The target was a DUF413 domain-containing protein from Alteromonadales.

Target sequence: MTLIHGFIAATQFYDDVNFPRGFRKSGDFNIAEAELLTQLGKRLLMLEKAICSPENDVEIQFVNMCESQLEGQTKVELLWKKYIKITRHKSFHCLNGSIFTQAAAR

Starting nanobody, numbered sequentially: EVQLVESGGGLVQPGGSLTLSCAASGSISDIGWMAWYRQAPGKKRELVAGIFSGGRANYMDSVKGRFTISRDNAKNSVYLQMNSLRAEDTAVYYCAAWERRSGPGGRLYWGQGTLVTVSS

Structure prediction before any mutation:
Amino acid sequence: MTLIHGFIAATQFYDDVNFPRGFRKSGDFNIAEAELLTQLGKRLLMLEKAICSPENDVEIQFVNMCESQLEGQTKVELLWKKYIKITRHKSFHCLNGSIFTQAAAR
Amino acid sequence: EVQLVESGGGLVQPGGSLTLSCAASGSISDIGWMAWYRQAPGKKRELVAGIFSGGRANYMDSVKGRFTISRDNAKNSVYLQMNSLRAEDTAVYYCAAWERRSGPGGRLYWGQGTLVTVSS
Repeated sequence: MTLIHGFIAATQFYDDVNFPRGFRKSGDFNIAEAELLTQLGKRLLMLEKAICSPENDVEIQFVNMCESQLEGQTKVELLWKKYIKITRHKSFHCLNGSIFTQAAAR
Repeated sequence: EVQLVESGGGLVQPGGSLTLSCAASGSISDIGWMAWYRQAPGKKRELVAGIFSGGRANYMDSVKGRFTISRDNAKNSVYLQMNSLRAEDTAVYYCAAWERRSGPGGRLYWGQGTLVTVSS
């Protein structure tokens, strides 16, 4: 089990819909932020959507931020909040869809 | 289908004690982290305590030393011993369990909640 900043490593994370040229070239993220999103974004999304169990204290803190709607504290948590704000802030849709799909209005 | 069933809530005086229980029913193959959350009216839901399958526990600061979480993996059950209860502990308490699976596809289950009222 490989950890990256306390998170279990997953496949690399890309968002071709919102960032067709990648995170770095969007102007929204610096090099370090873009690298963290690529390394961690998949695991963070799985934890946010409750598709996997948190396995350590770092992951529990992240999950609690999501489930209790808390402000982020760590650099990774703040980065994820920033990513969500950029990609989801213009929508009031329910977020009960799959990992890659928001639920349609009902 | 999996259900989490909480019990043990009720009315208690300040300084008193309660034990909350939560049992998972149905077909769950592997439960990872289990937790108790609580929500008071008009407030955000907050994590009270959690416990890994190996038995290591964590607690929110305001309950540390007063509450003890434990689990029985054979029964897929989690317990919360609450001592030295205070009015601020009044809330609906929810059991939560994170299921593990090989690859993607785990689930988060919530109970329906049990009310704890701490009142003079």

All structures and binding changes were predicted by a model, not measured in the lab.

The first mutant was W33Y+G105L. In the nanobody's CDR1, W33 lay against target P54 and I60 and made a backbone hydrogen bond to S53, while G105 in CDR3 grazed target I51. The mutant was predicted to be a stronger binder and became the best design so far. Y33 and L105 kept the same partners, so the contacts did not explain the gain.

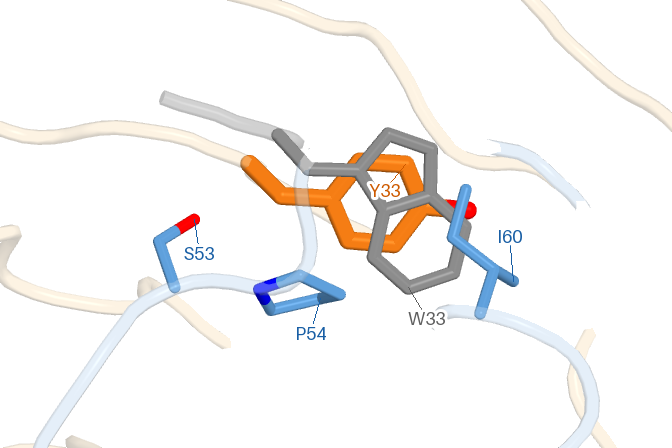
W33Y, with the old side chain gray, the new one orange and target S53, P54 and I60 blue. Each close-up shows one of several predicted models, with close polar atoms joined by dashes; only those that persist from model to model count as bonds in the text.

G32S+W98Y changed a CDR1 glycine that brushed target S53 and a CDR3 tryptophan resting on target S53, P54 and V63. Modelled binding dropped sharply against the best design so far. No reliable pose emerged, perhaps because tyrosine covered less of that largely nonpolar patch.

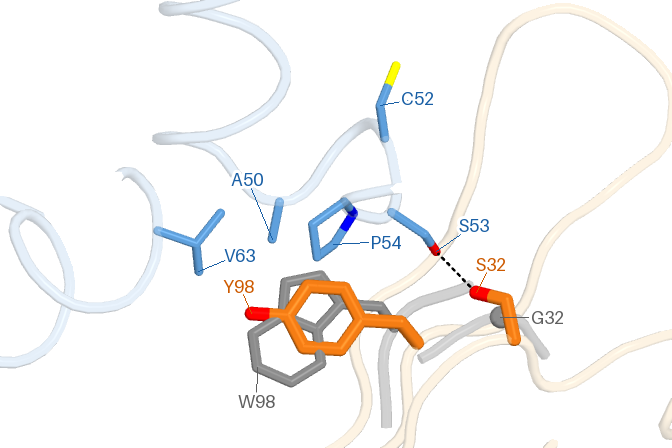
G32S+W98Y near target S53, P54 and V63.

G103D+P104Y altered CDR3, where G103 skimmed target I51 and P104 had no lasting contact. Stronger binding was expected than for the best design so far, and both substitutions were carried forward with W33Y+G105L. D103 found no steady partner, but Y104 settled against target M46. Covering that methionine with a ring may have helped, though neither substitution was tested alone.

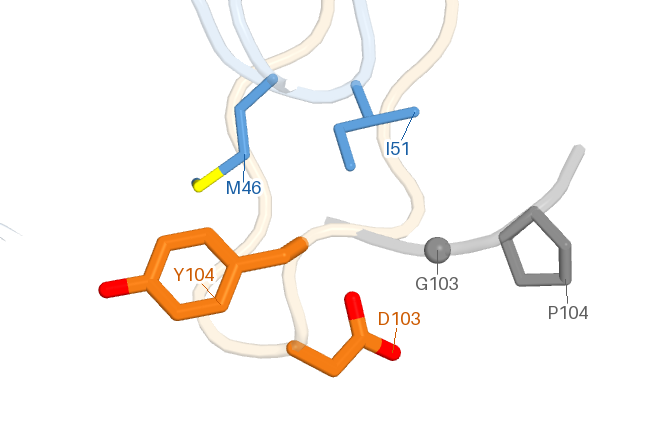
G103D+P104Y near target M46 and I51, with the old binder overlaid on the new pose.

Y33V+W98I replaced two rings that shared target P54 and reached I60 and V63, respectively. Against the best design so far, predicted binding was far weaker. The model could not place the mutant with confidence, suggesting that branched aliphatic side chains were poor stand-ins for broad rings.

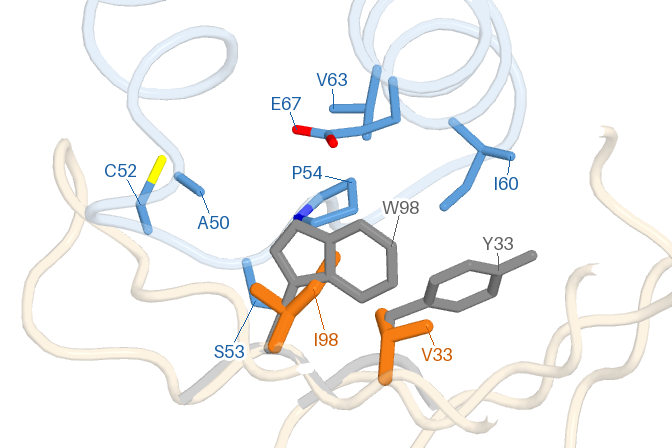
Y33V+W98I overlaid on the earlier pose, near target P54, I60 and V63.

F52N+L108D changed F52 in CDR2, which lay along target E55, N56 and I60, and L108 in CDR3, which leaned on target A50 and E67. Computed affinity worsened greatly, and the pose was uncertain. Both substitutions removed nonpolar surface, and D108 may also have been repelled by target E67.

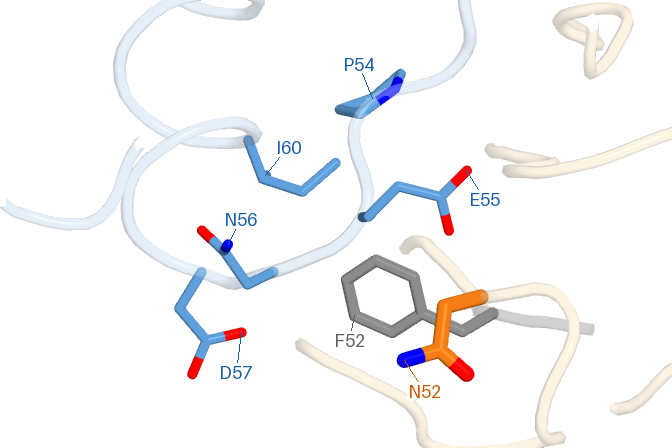
F52N overlaid on the earlier pose, near target E55, N56 and I60.

F52K+R100G removed the same CDR2 ring and the CDR3 arginine that formed a salt bridge with target E55. The prediction was a large loss in affinity, with no dependable pose. Although lysine might seem suited to an acidic neighborhood, it apparently could not make up for both the ring and the charge pair.

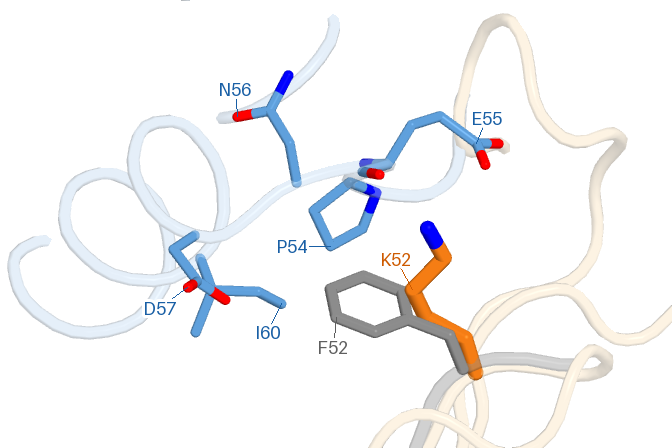
F52K overlaid on the earlier pose, near target E55, D57 and I60.

F52L+L108F swapped the ring on target E55, N56 and I60 with the leucine on target A50 and E67. The mutant was modelled as a weaker binder than the best design so far. L52 no longer reached target N56, F108 traded target E67 for I99, and framework Y37 lost its hydrogen bond to target N64. Shape probably mattered as well as hydrophobicity.

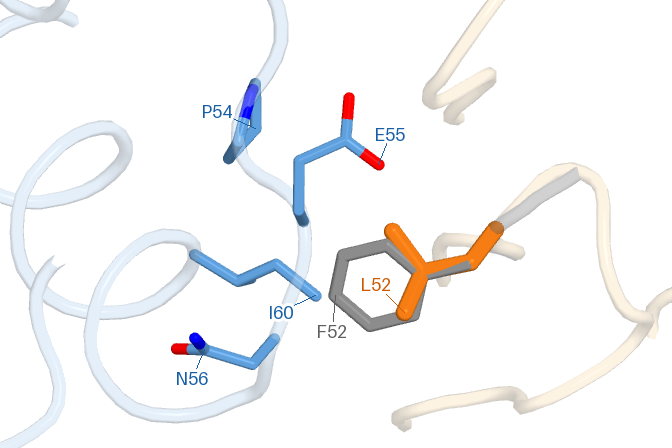
F52L near target E55, N56 and I60, with the old binder overlaid on the new pose.

G32Y+Y104L replaced the glycine beside target S53 and the tyrosine on target M46. Binding fell steeply, according to the model, and no convincing complex formed. A ring at position 32 may have crowded the interface, or leucine may have covered the methionine less well.

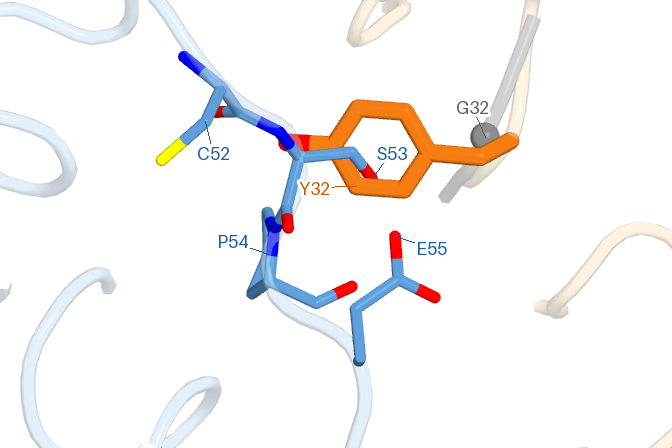
G32Y overlaid on the earlier pose, near target C52, S53, P54 and E55.

Y33W+E99K changed the tyrosine on target P54 and I60 and a CDR3 glutamate in light contact with target C52 and S53. Much weaker binding was expected than for the best design so far. The nanobody docked differently: W33 still met target P54 and I60 but lacked the backbone bond to S53, and K99 had no stable partner. The charge reversal may have disturbed CDR3.

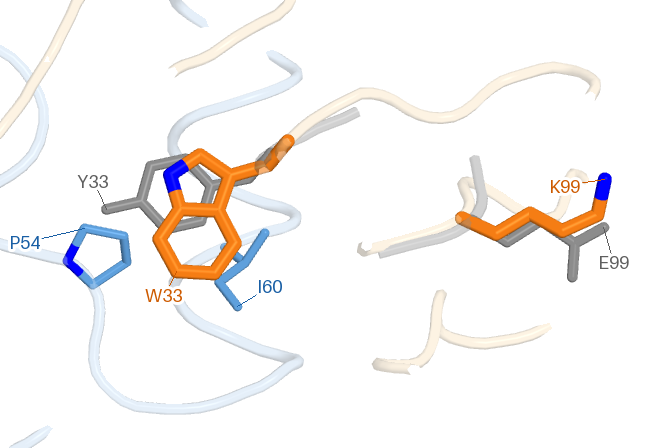
Y33W+E99K with target P54 and I60, the old binder overlaid on the new pose.

N58Y+W98T altered a CDR2 asparagine at the edge of target I60 and the tryptophan over target S53, P54 and V63. Compared with the best design so far, computed binding was far weaker. The pose was unresolved, plausibly because threonine was too small to fill the tryptophan's place.

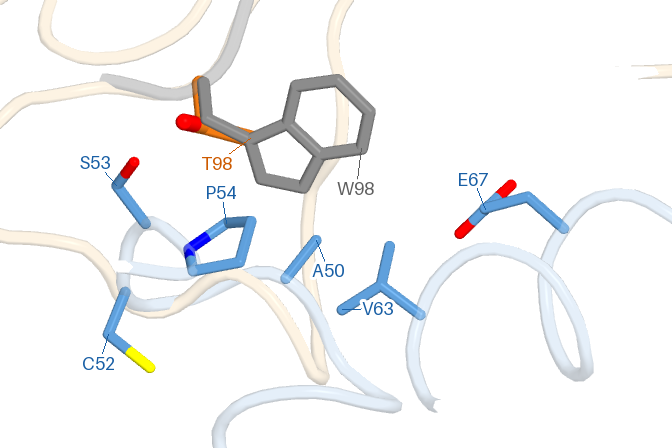
W98T overlaid on the earlier pose, near target S53, P54 and V63.

Y104V+L108V shortened the side chain on target M46 and the one on target A50 and E67. Predicted affinity worsened markedly. V104 only grazed target I51, V108 kept only A50, and the bond from nanobody Y37 to target N64 disappeared. Nanobody L105 now rested on target I51, but that apparently did not offset the valines' short reach.

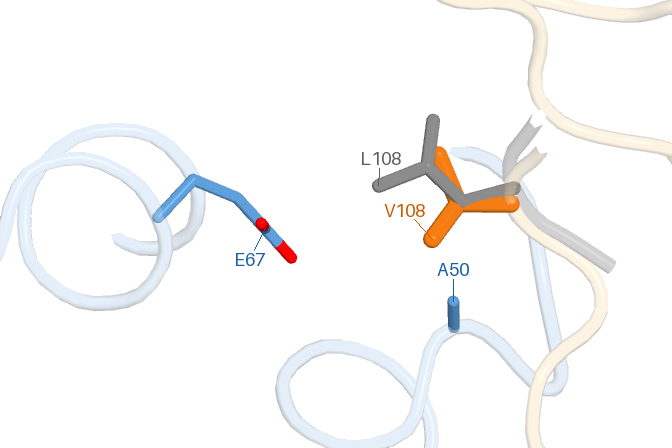
L108V near target A50 and E67.

Y33W+R56K changed the tyrosine on target S53, P54 and I60 and the CDR2 arginine paired with target D57. The model gave a large loss in affinity. K56 kept the salt bridge and W33 the nonpolar contacts, but the backbone bond to target S53 was again missing. The larger ring may have displaced the backbone, though so small a contact change hardly explained the whole loss.

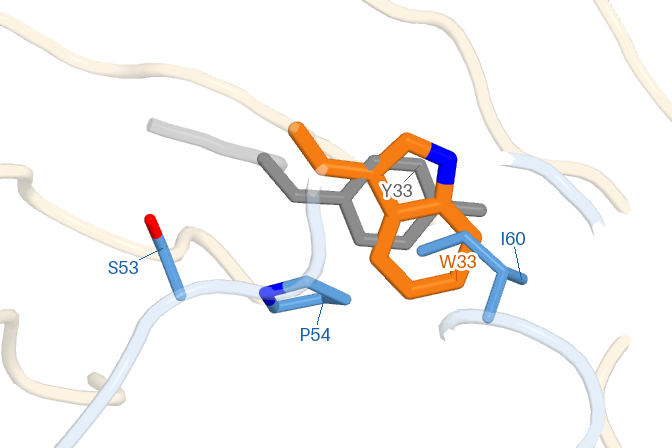
Y33W near target S53, P54 and I60.

Y33W+W98F exchanged both rings around target P54 for other aromatics. The mutant was predicted to be a far weaker binder than the best design so far. It had no trustworthy pose, suggesting that aromatic character alone was not enough for this pair.

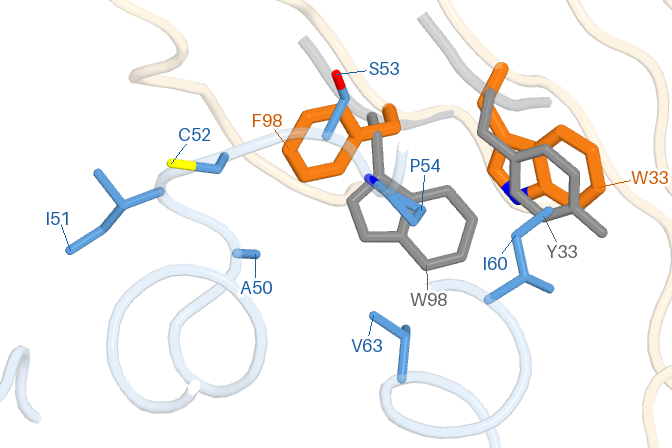
Y33W+W98F near target S53, P54, I60 and V63.

R107S+L108I changed a CDR3 arginine that just reached target A50 and the leucine on target A50 and E67. Modelled binding dropped. S107 gained a hydrogen bond between its backbone and that of target A50, and I108 kept both partners, so the contacts left the decline unexplained.

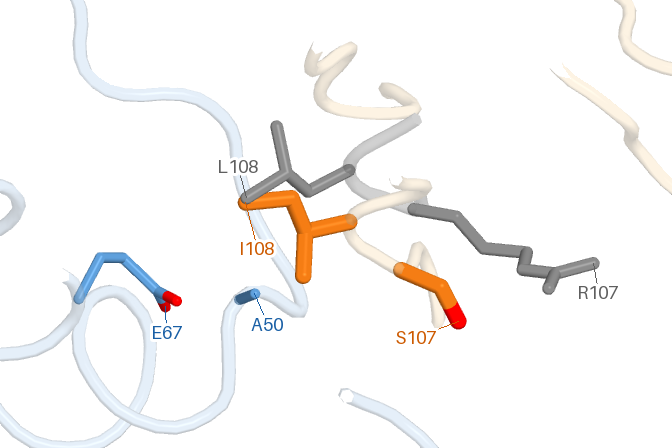
R107S+L108I near target A50 and E67.

G32K+R107W replaced two residues with only glancing contacts, to target S53 and A50, respectively. Binding was expected to be far weaker than for the best design so far. The model settled on no clear pose. These peripheral positions may have shaped the loops more than their contacts implied.

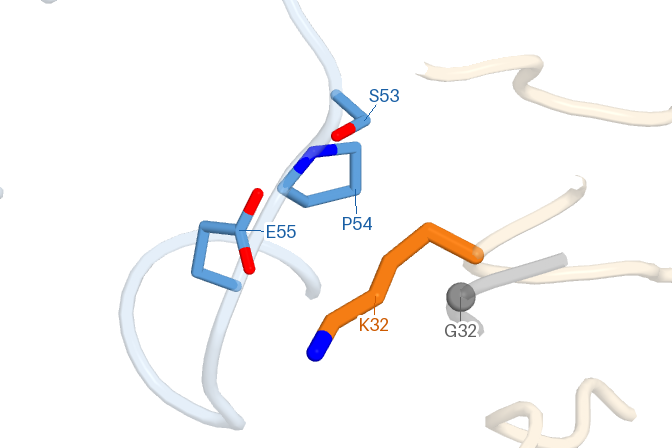
G32K near target S53, P54 and E55.

Y33D+W98Y altered the rings covering target P54, I60 and V63. Relative to the best design so far, predicted binding was much weaker. As with every other replacement of W98, the complex could not be reliably modelled. Placing aspartate against nonpolar residues probably added to the cost.

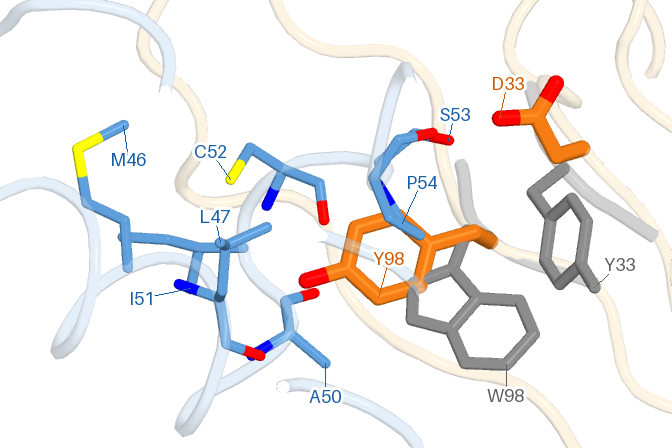
Y33D+W98Y overlaid on the earlier pose, near target C52, S53 and P54.

R56K+E99D preserved the charges of the arginine paired with target D57 and the glutamate skirting target C52 and S53. Computed affinity worsened. K56 held the salt bridge, but D99 had no steady contact, Y33 lost its bond to target S53, and Y104 left target M46. The shorter side chains may have shifted the loops.

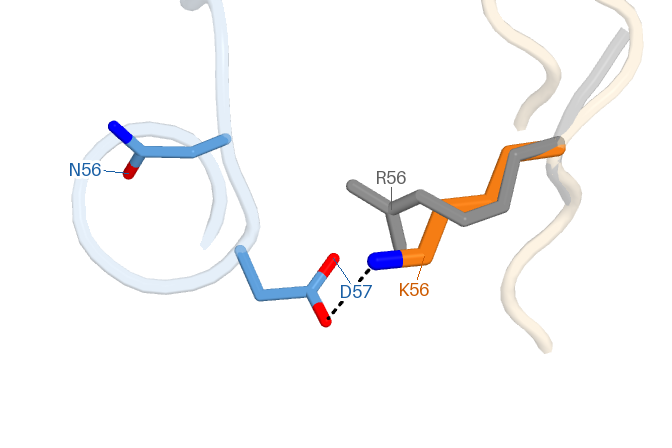
R56K near target N56 and D57.

Y33F+L108M changed the tyrosine on target S53, P54 and I60 and the leucine on target A50 and E67. The result was a predicted loss in affinity. Both new residues kept those contacts, while nanobody N58 gained a hydrogen bond to target D57 and Y37 lost its bond to target N64. A subtle change in seating may have been responsible.

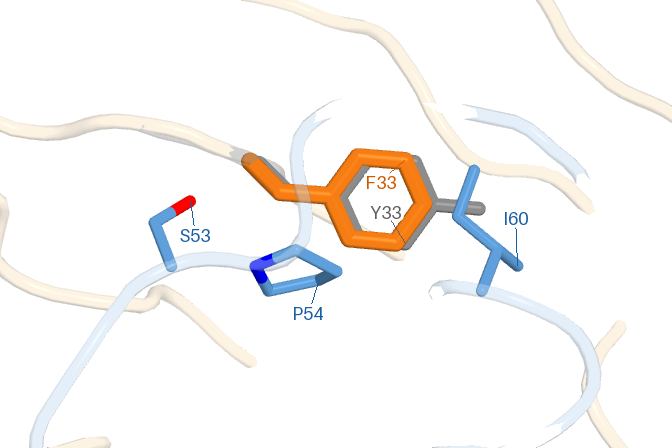
Y33F near target S53, P54 and I60.

G32R+R100G replaced the glycine beside target S53 and the arginine paired with target E55. Binding declined in the model. R32 lay against target S53 and took over the salt bridge, while G100 made no lasting contact. Nanobody Y33 and Y37 lost their hydrogen bonds to the target, suggesting that supplying the charge from another loop compromised the fit.

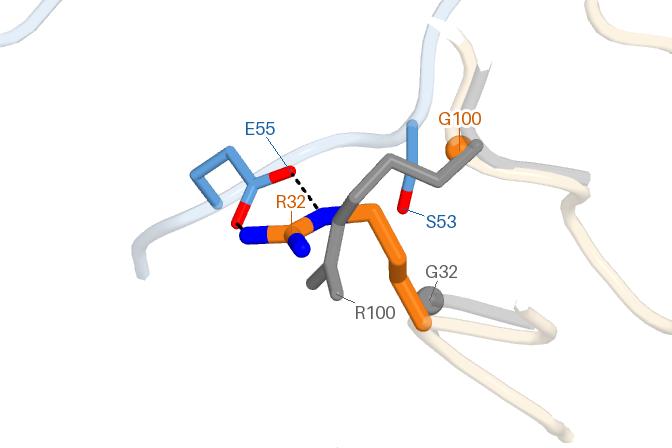
G32R+R100G near target S53 and E55.

The best design overall was W33Y+G103D+P104Y+G105L, which had a confidently modelled interface and was predicted to bind far better than the starting nanobody.

Final sequence: EVQLVESGGGLVQPGGSLTLSCAASGSISDIGYMAWYRQAPGKKRELVAGIFSGGRANYMDSVKGRFTISRDNAKNSVYLQMNSLRAEDTAVYYCAAWERRSDYLGRLYWGQGTLVTVSS

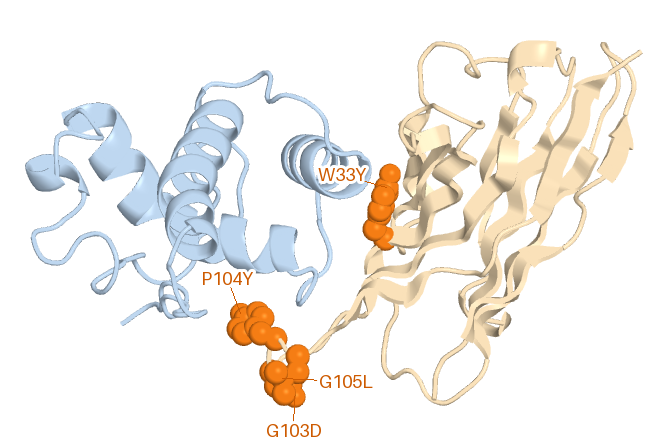
The final complex, with the target pale blue, the nanobody pale orange and the substituted side chains as orange spheres.

The predictions favored an aromatic core of nanobody Y33, F52 and W98 over target P54, I60 and V63, flanked by arginines at 56 and 100 paired with target D57 and E55. In CDR3, they favored tyrosine at 104 on target M46 and leucine at 108 on target A50 and E67, with the G106 backbone bonded to that of target I51. The unaltered framework also took part: Y37 and L47 met target N64, R45 and W110 met target E67, and K44 bonded to target Q69.

Because substitutions came in pairs, these individual preferences remained inferences. The predictions argued against shrinking the core rings, putting charge on nonpolar contacts and enlarging nanobody G32. Even conservative exchanges were disfavored, often alongside the loss of a hydrogen bond to target S53 or N64.